# Recognition of a RidA Family Protein by a Nanobody

## The target and its site

The target was a bacterial RidA family protein; members of this family are best known for clearing reactive enamine and imine intermediates.

Target sequence: MSKEHFNPPSLFQSLAHGFSQAVSSGPGRTVYISGQTAWNAEREIVGGNDLERQTHEAFRNLKTAIEEARGTIDDIVAIRIYVVNYDSKAGSIVGKVLRQYFNAPKPPASTWVGVQALASPDFLIEIEAVAVIE

The site combined helical residues (L15, A16 and H17; S88 to S92; R99 to Y101) with strand residue W112 and loops containing P9, F12, Q13, F19 and N103 to K106. It was largely apolar, with polar groups around it.

The binder was a nanobody. In the starting model, its Y33, F47 and A58 met target A104, R56 bonded to the backbone of target R99 and Q100, and D61 formed a salt bridge with target K106. From CDR3, F106 packed against target H17, F19 and W112.

Starting binder sequence: QVQLQESGGGLVQAGGSLRLSCAASGNIIGKGYSGWYRQAPGKEREFVASIDDDGRIAYADSVKGRFTISRDNAKNTVYLQMNSLKPEDTAVYYCAVIILEEDEPFMSDEYWGQGTQVTVSS

Predicted starting complex, target first:
Amino acid sequence: MSKEHFNPPSLFQSLAHGFSQAVSSGPGRTVYISGQTAWNAEREIVGGNDLERQTHEAFRNLKTAIEEARGTIDDIVAIRIYVVNYDSKAGSIVGKVLRQYFNAPKPPASTWVGVQALASPDFLIEIEAVAVIE
Amino acid sequence: QVQLQESGGGLVQAGGSLRLSCAASGNIIGKGYSGWYRQAPGKEREFVASIDDDGRIAYADSVKGRFTISRDNAKNTVYLQMNSLKPEDTAVYYCAVIILEEDEPFMSDEYWGQGTQVTVSS
């Protein structure tokens, strides 16, 4: 049984926004991916105080992590995005970057939350994910 | 108020082709997510194909290789070329354009056409 994406018409149209209402996976290796930020290997922020740049770097780091587990970003079934001091402008920026990585008809399930702070004051965003590699 | 109008539906024999058009009354086609959906009698509406504002294209598995979505931003029109049609493709086909709010995530303006009937006889 392969991965299935559920987008019932009784729920709002999430595919245009870059996520599915639900995703089920078939058998495979489940990979739990720690939240990724815009740090490089030397714990330096890539992208400065720019949310869009930090979001791109967090997604690049997410891609690196899943590839080390021998998967691809398409194996991600769910993400959770944490944004410091979230407002609707921040949400629109994050959404624009997210849609560059995920598109119809098979984007992951997604949760976005605003937080007061992340583990370093330099982090504007953190992205955690779960993948299933068949 | 922008309106969408589908055209190009009709009756066709299995194995045949049709080209659907969706014309917008205003300048919206290149500014959002454009898609085709279909609804067969007694079934829920289902995704067929889409093209987003960056030009990325997606297809439902059931139509991949047979259908092609395209758009002409200058004519405010999105197209669905349907080849190798099967009786299972019989449905009302709807065009939709979804324009995301700039400053409100998960908020969007949705424009839907009234639908065009496609009937594929065996």

Structures and effects alike were computed from models and interface scores; nothing was measured at the bench.

## The serine edge and the A16 surface

The first design carried E104N in CDR3. In the template, E104 only grazed target S88 and S92. The E104N variant is predicted to bind less strongly, so the template stayed unchanged. N104 could not be placed reliably in the model, and the contacts do not explain the loss.

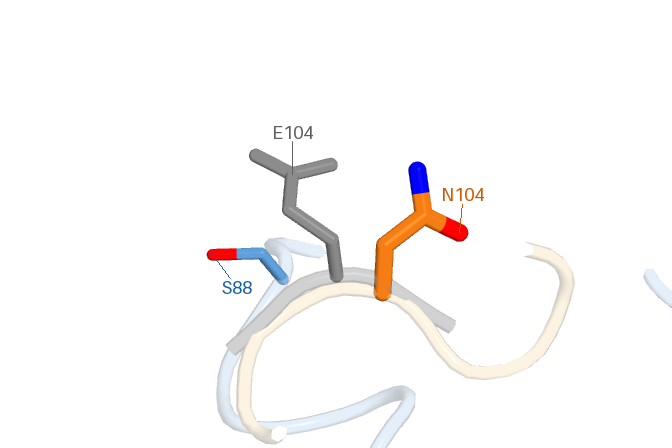
Binder E104N near target S88, with the old side chain in gray, the new one in orange and the target in blue. Throughout, dashed lines are the polar contacts of just the one model drawn; the text counts only contacts that most of the models share.

The next design paired Y33F in CDR1 with D53V in CDR2. Y33 packed against target A16 and A104, while D53 had no steady contact. Next to the running best, this variant is predicted to bind the target better, and both replacements entered the template. F33 kept both alanine contacts, V53 still touched nothing steadily, and binder F47 gained target L15. Losing a polar hydroxyl may suit these apolar neighbors, but the pair leaves the credit unassigned.

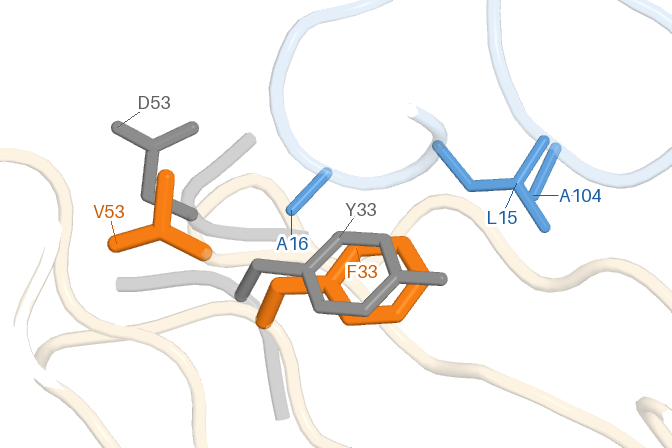
Binder Y33F and D53V, shown with target L15, A16 and A104.

G30S in CDR1 was then joined to D103N in CDR3. G30 had no steady contact; the D103 side chain lay lightly against target S88 and S92. For this binder, the pair is predicted to be binding-neutral, and the template was kept. S30 remained without a contact, and N103 of the binder touched target S88, K89 and S92 just as lightly. Aspartate and asparagine are similar in size, which may be why so little changed.

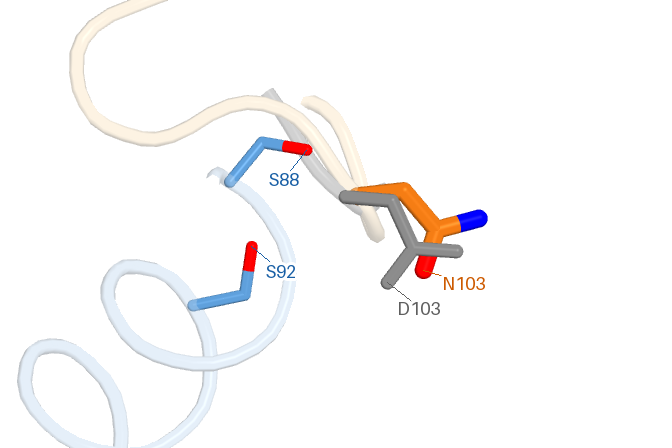
Binder D103N beside target S88 and S92.

## CDR2 against the N103 to P105 loop

A58G was made alone. A58 packed against target A104. The A58G variant is predicted to bind more strongly, and G58 was carried forward. Glycine made only slight contact with target A104 and P105, while binder F33 gained packing on target L15. The smaller residue may have let its neighbors settle closer.

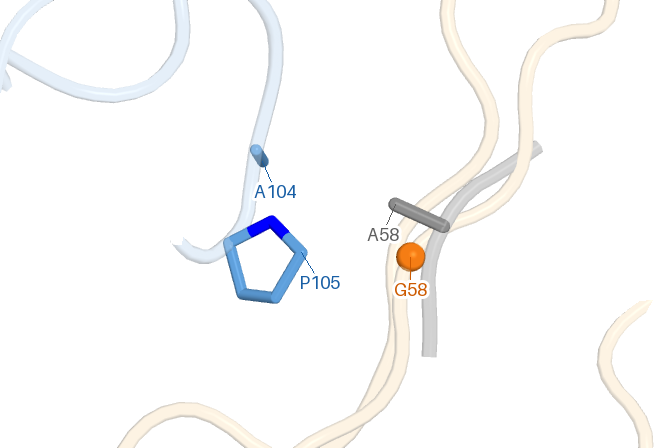
Binder A58G facing target A104 and P105.

D52N in CDR2 came with E101D in CDR3; neither original residue had a steady target contact. Next to the running best, this variant is expected to bind the target better, and both replacements joined the template. N52 formed a hydrogen bond to target N103, and binder R56 gained packing on target Q100, while D101 still made no steady contact. An uncharged amide may pair well with the target's asparagine, though the two replacements were not separated.

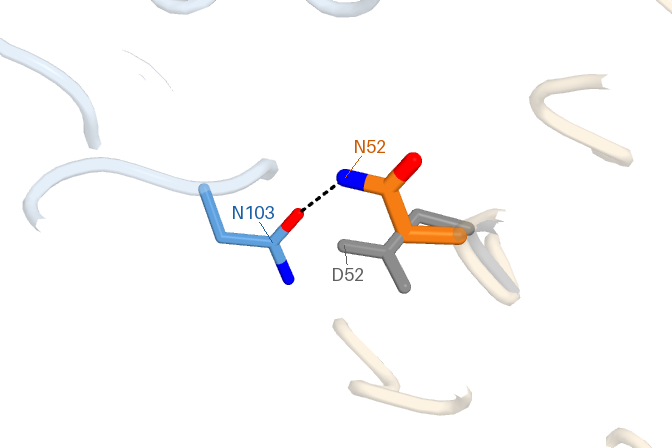
Binder D52N next to target N103.

## CDR3 over the hydrophobic center

The next design combined I98T and S108E. I98 packed against target Q13 and A16, and S108 lightly touched target H17. For this binder, the pair is predicted to hinder binding, and the template stood. T98 kept only A16. E108 gained a hydrogen bond to target H17 and the backbone of binder E104 one to target S92, but binder E110 and W112 both lost target Q13. Threonine's smaller, more polar side chain may cover this surface less well.

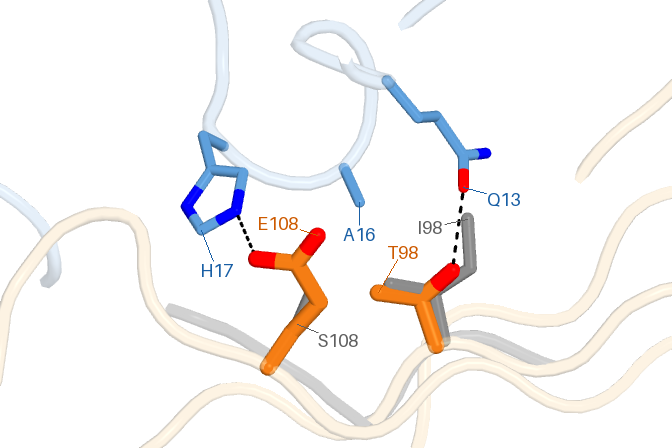
Binder I98T and S108E, with target Q13, A16 and H17.

F33L was paired with F106W. F33 packed against target L15, A16 and A104, and F106 against target H17, F19 and W112. The double variant is predicted to bind much less strongly, and it was set aside. W106 retained all three of its contacts, whereas L33 kept only A16 and binder R56 lost target Q100. Leucine lacks the broad ring of phenylalanine, a plausible part of the loss.

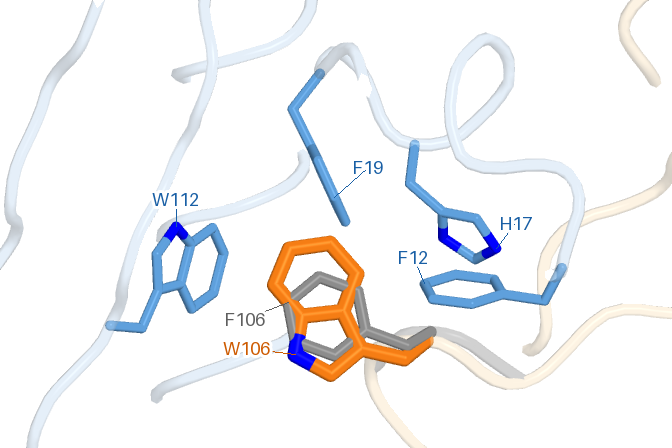
Binder F106W among target F12, H17, F19 and W112.

F33V was joined to I57L in CDR2, where I57 lightly touched target N103. Next to the running best, this variant is predicted to bind the target worse, and the template was retained. V33 held only target A16, L57 touched N103 as lightly as before, and binder R56 lost its packing there. Valine is smaller still, so reduced apolar cover is again a reasonable inference.

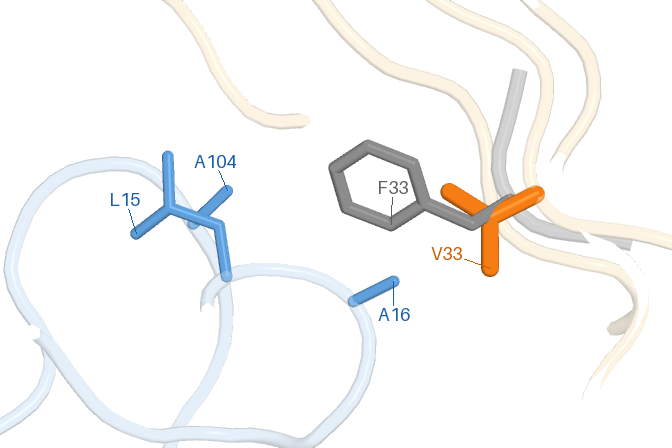
Binder F33V with target L15, A16 and A104.

## CDR2 and its neighbors

G58F was made alone, where G58 lightly touched target N103, A104 and P105. For this binder, G58F is predicted to hinder binding severely, and G58 was kept. F58 packed firmly against all three residues, but binder F33 and F47 both lost target L15, and F47 also lost A104. The added bulk probably displaced these neighbors.

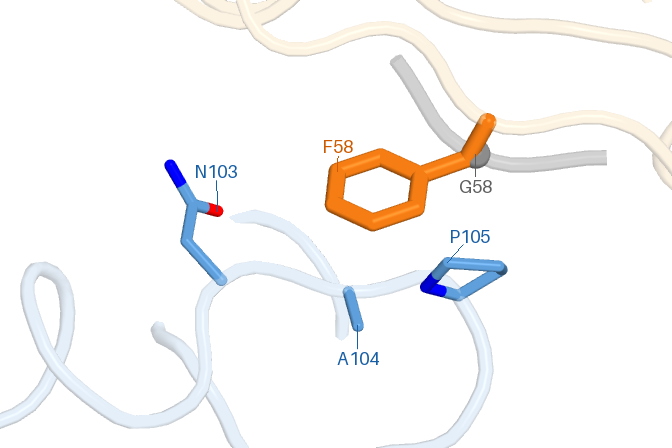
Binder G58F against target N103, A104 and P105.

R56T was combined with P105L in CDR3. R56 bonded to the backbone of target R99 and Q100 and packed against Q100 and N103; binder P105 packed against target S88 and G91. The double variant is expected to bind much less strongly, so neither replacement was kept. T56 held only N103, and the bond from binder N52 to N103 disappeared. L105 packed against target Y86, G91 and W112. Threonine is likely too short to replace arginine's contacts.

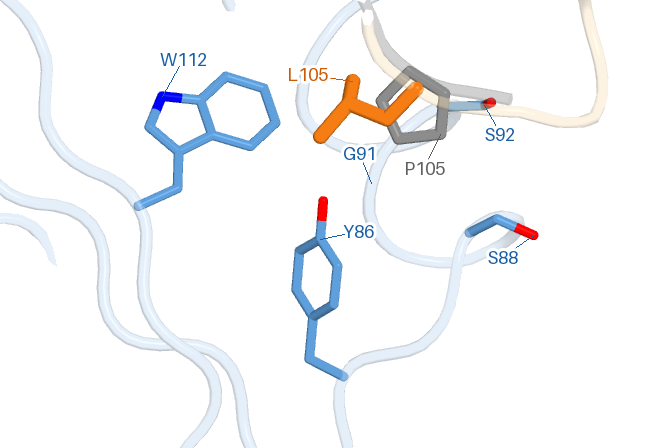
Binder P105L near target Y86, S88, G91, S92 and W112.

N52D and G58A were tested together, N52 having bonded to target N103 and G58 having lightly touched target N103, A104 and P105. Next to the running best, this variant is expected to bind the target far worse, and the template was unchanged. D52 had no steady contact, A58 packed against target A104, and binder R56 lost Q100. Lost amide pairing may contribute, but the two effects cannot be divided.

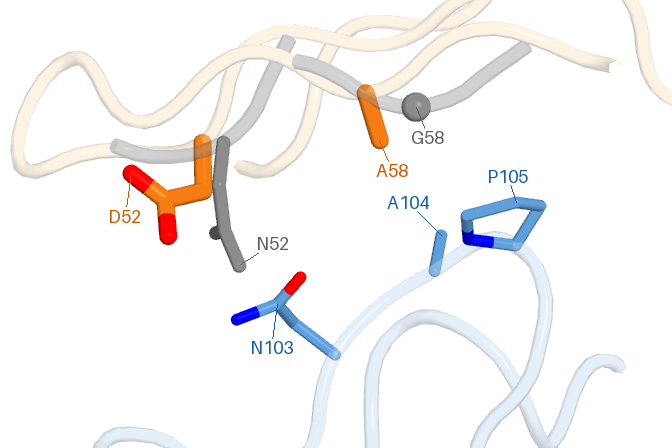
Binder N52D and G58A, with target N103, A104 and P105.

## The CDR3 flank near Q13 and H17

E104Q was paired with S108F; the original side chains lay lightly against target S88 and S92, and target H17, respectively. For this binder, the pair is predicted to hinder binding severely, and it was not adopted. The backbone of Q104 bonded to target S92 and F108 packed against target F12, while binder E110 lost Q13. The new contacts do not account for so large a loss.

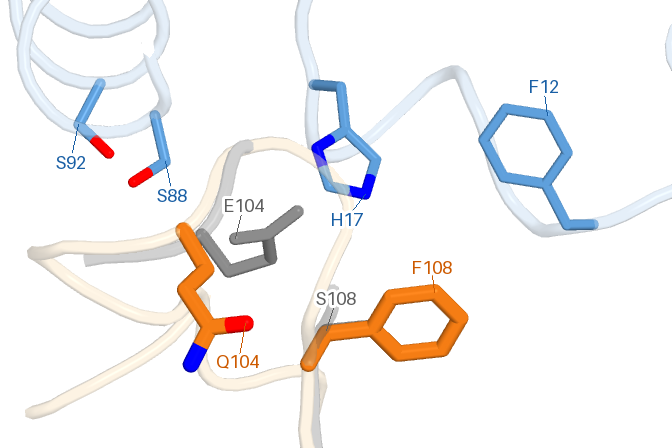
Binder E104Q and S108F around target F12, H17, S88 and S92.

E110Y was a single replacement at a residue packed against target Q13. The E110Y variant is predicted to bind less strongly, and E110 remained. The Y110 side chain added a hydrogen bond to the Q13 backbone, the backbone of binder E104 bonded to target S92, and binder S108 bonded to target H17. Against these gains, binder F33 lost L15, and I98 and W112 lost Q13. The larger ring may have disturbed the surrounding packing.

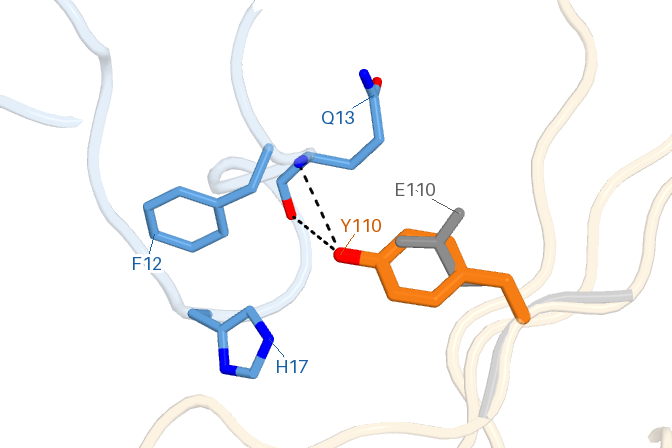
Binder E110Y with target F12, Q13 and H17.

## CDR1, R56 and F106

F33Y was joined to E104D. F33 packed against target L15, A16 and A104, and E104 grazed target S88 and S92. Next to the running best, this variant is predicted to bind the target worse, and the template stayed. Y33 kept only A16. The backbones of D104 and binder P105 bonded to target S92 and H17, respectively, and P105 packed against target W112; binder R56 lost N103 and F106 lost H17. A polar hydroxyl may again fit poorly among apolar residues.

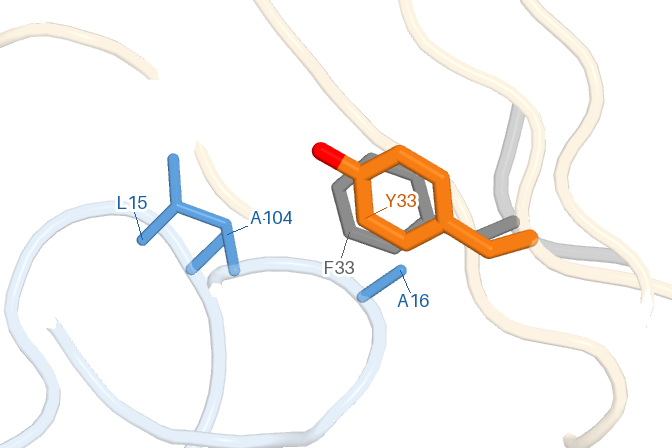
Binder F33Y facing target L15, A16 and A104.

F33L returned with R56L, altering the apolar contacts of F33 and both the packing of R56 and its bonds to the target backbone. For this binder, the pair is predicted to hinder binding severely, and neither replacement was retained. L33 held only target A16. L56 still packed against Q100 and N103 but made no hydrogen bond, as an apolar side chain cannot. Binder N52 exchanged its N103 bond for one to the R99 backbone, F47 lost L15 and I98 lost Q13.

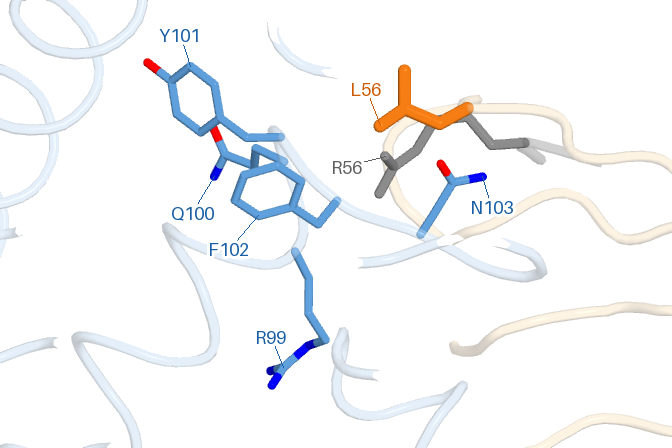
Binder R56L along target R99, Q100, Y101, F102 and N103.

R56G was combined with F106L, R56 having held target R99, Q100 and N103, and F106 having packed against target H17, F19 and W112. The double variant is predicted to bind less strongly, and the template was kept. G56 had no steady contact, L106 lost W112, and binder F33 lost L15. Glycine has no side chain to replace arginine's contacts, and leucine offers less surface than phenylalanine.

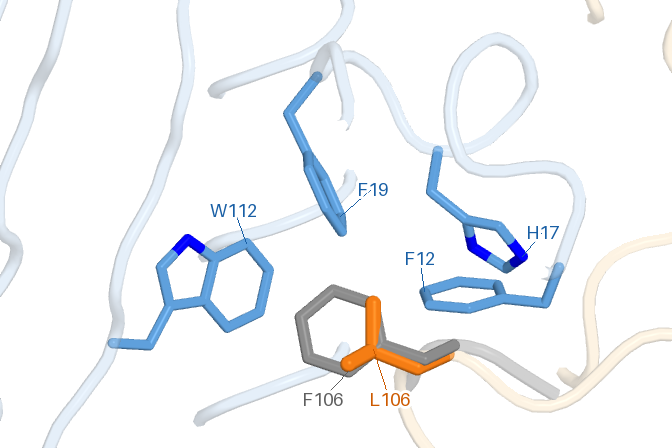
Binder F106L beside target F12, H17, F19 and W112.

## The finished design

The best design was therefore the template bearing Y33F, D52N, D53V, A58G and E101D. It is predicted to bind far better than the starting nanobody, with moderate confidence in the modelled interface.

Final binder sequence: QVQLQESGGGLVQAGGSLRLSCAASGNIIGKGFSGWYRQAPGKEREFVASINVDGRIGYADSVKGRFTISRDNAKNTVYLQMNSLKPEDTAVYYCAVIILDEDEPFMSDEYWGQGTQVTVSS

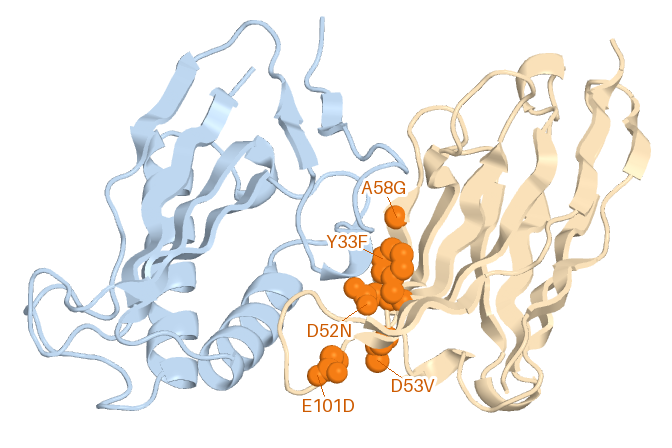
The whole final complex, with the target in pale blue, the binder in pale orange and the changed side chains as orange spheres.

## What this target wants from a binder

The predictions favor a flat, apolar aromatic at position 33, facing target L15, A16 and A104. Tyrosine, leucine and valine all fared worse there, though always alongside another replacement. Position 58 favors glycine: phenylalanine alone was strongly disfavored, and alanine ranked lower both in the original comparison and when restored with N52D.

Position 52 appears to favor asparagine, which can pair with target N103, and position 56 a long, hydrogen-bonding arginine reaching target R99 and Q100. The evidence for both comes from paired replacements. The same caution applies to I98, whose apolar bulk covers target Q13 and A16, and to F106, which lies against target H17, F19 and W112.

E104 and E110 are best left alone: E104N and E110Y each lowered predicted binding without a partner, even though E110Y gained hydrogen bonds. Binder D61, opposite target K106, and L100, against target A16, H17 and R99, also contribute modelled contacts but were never varied. Overall, the predictions caution against bulk at position 58, polarity at position 33 and the loss of R56, and against judging a replacement by its own new contacts while its neighbors lose theirs.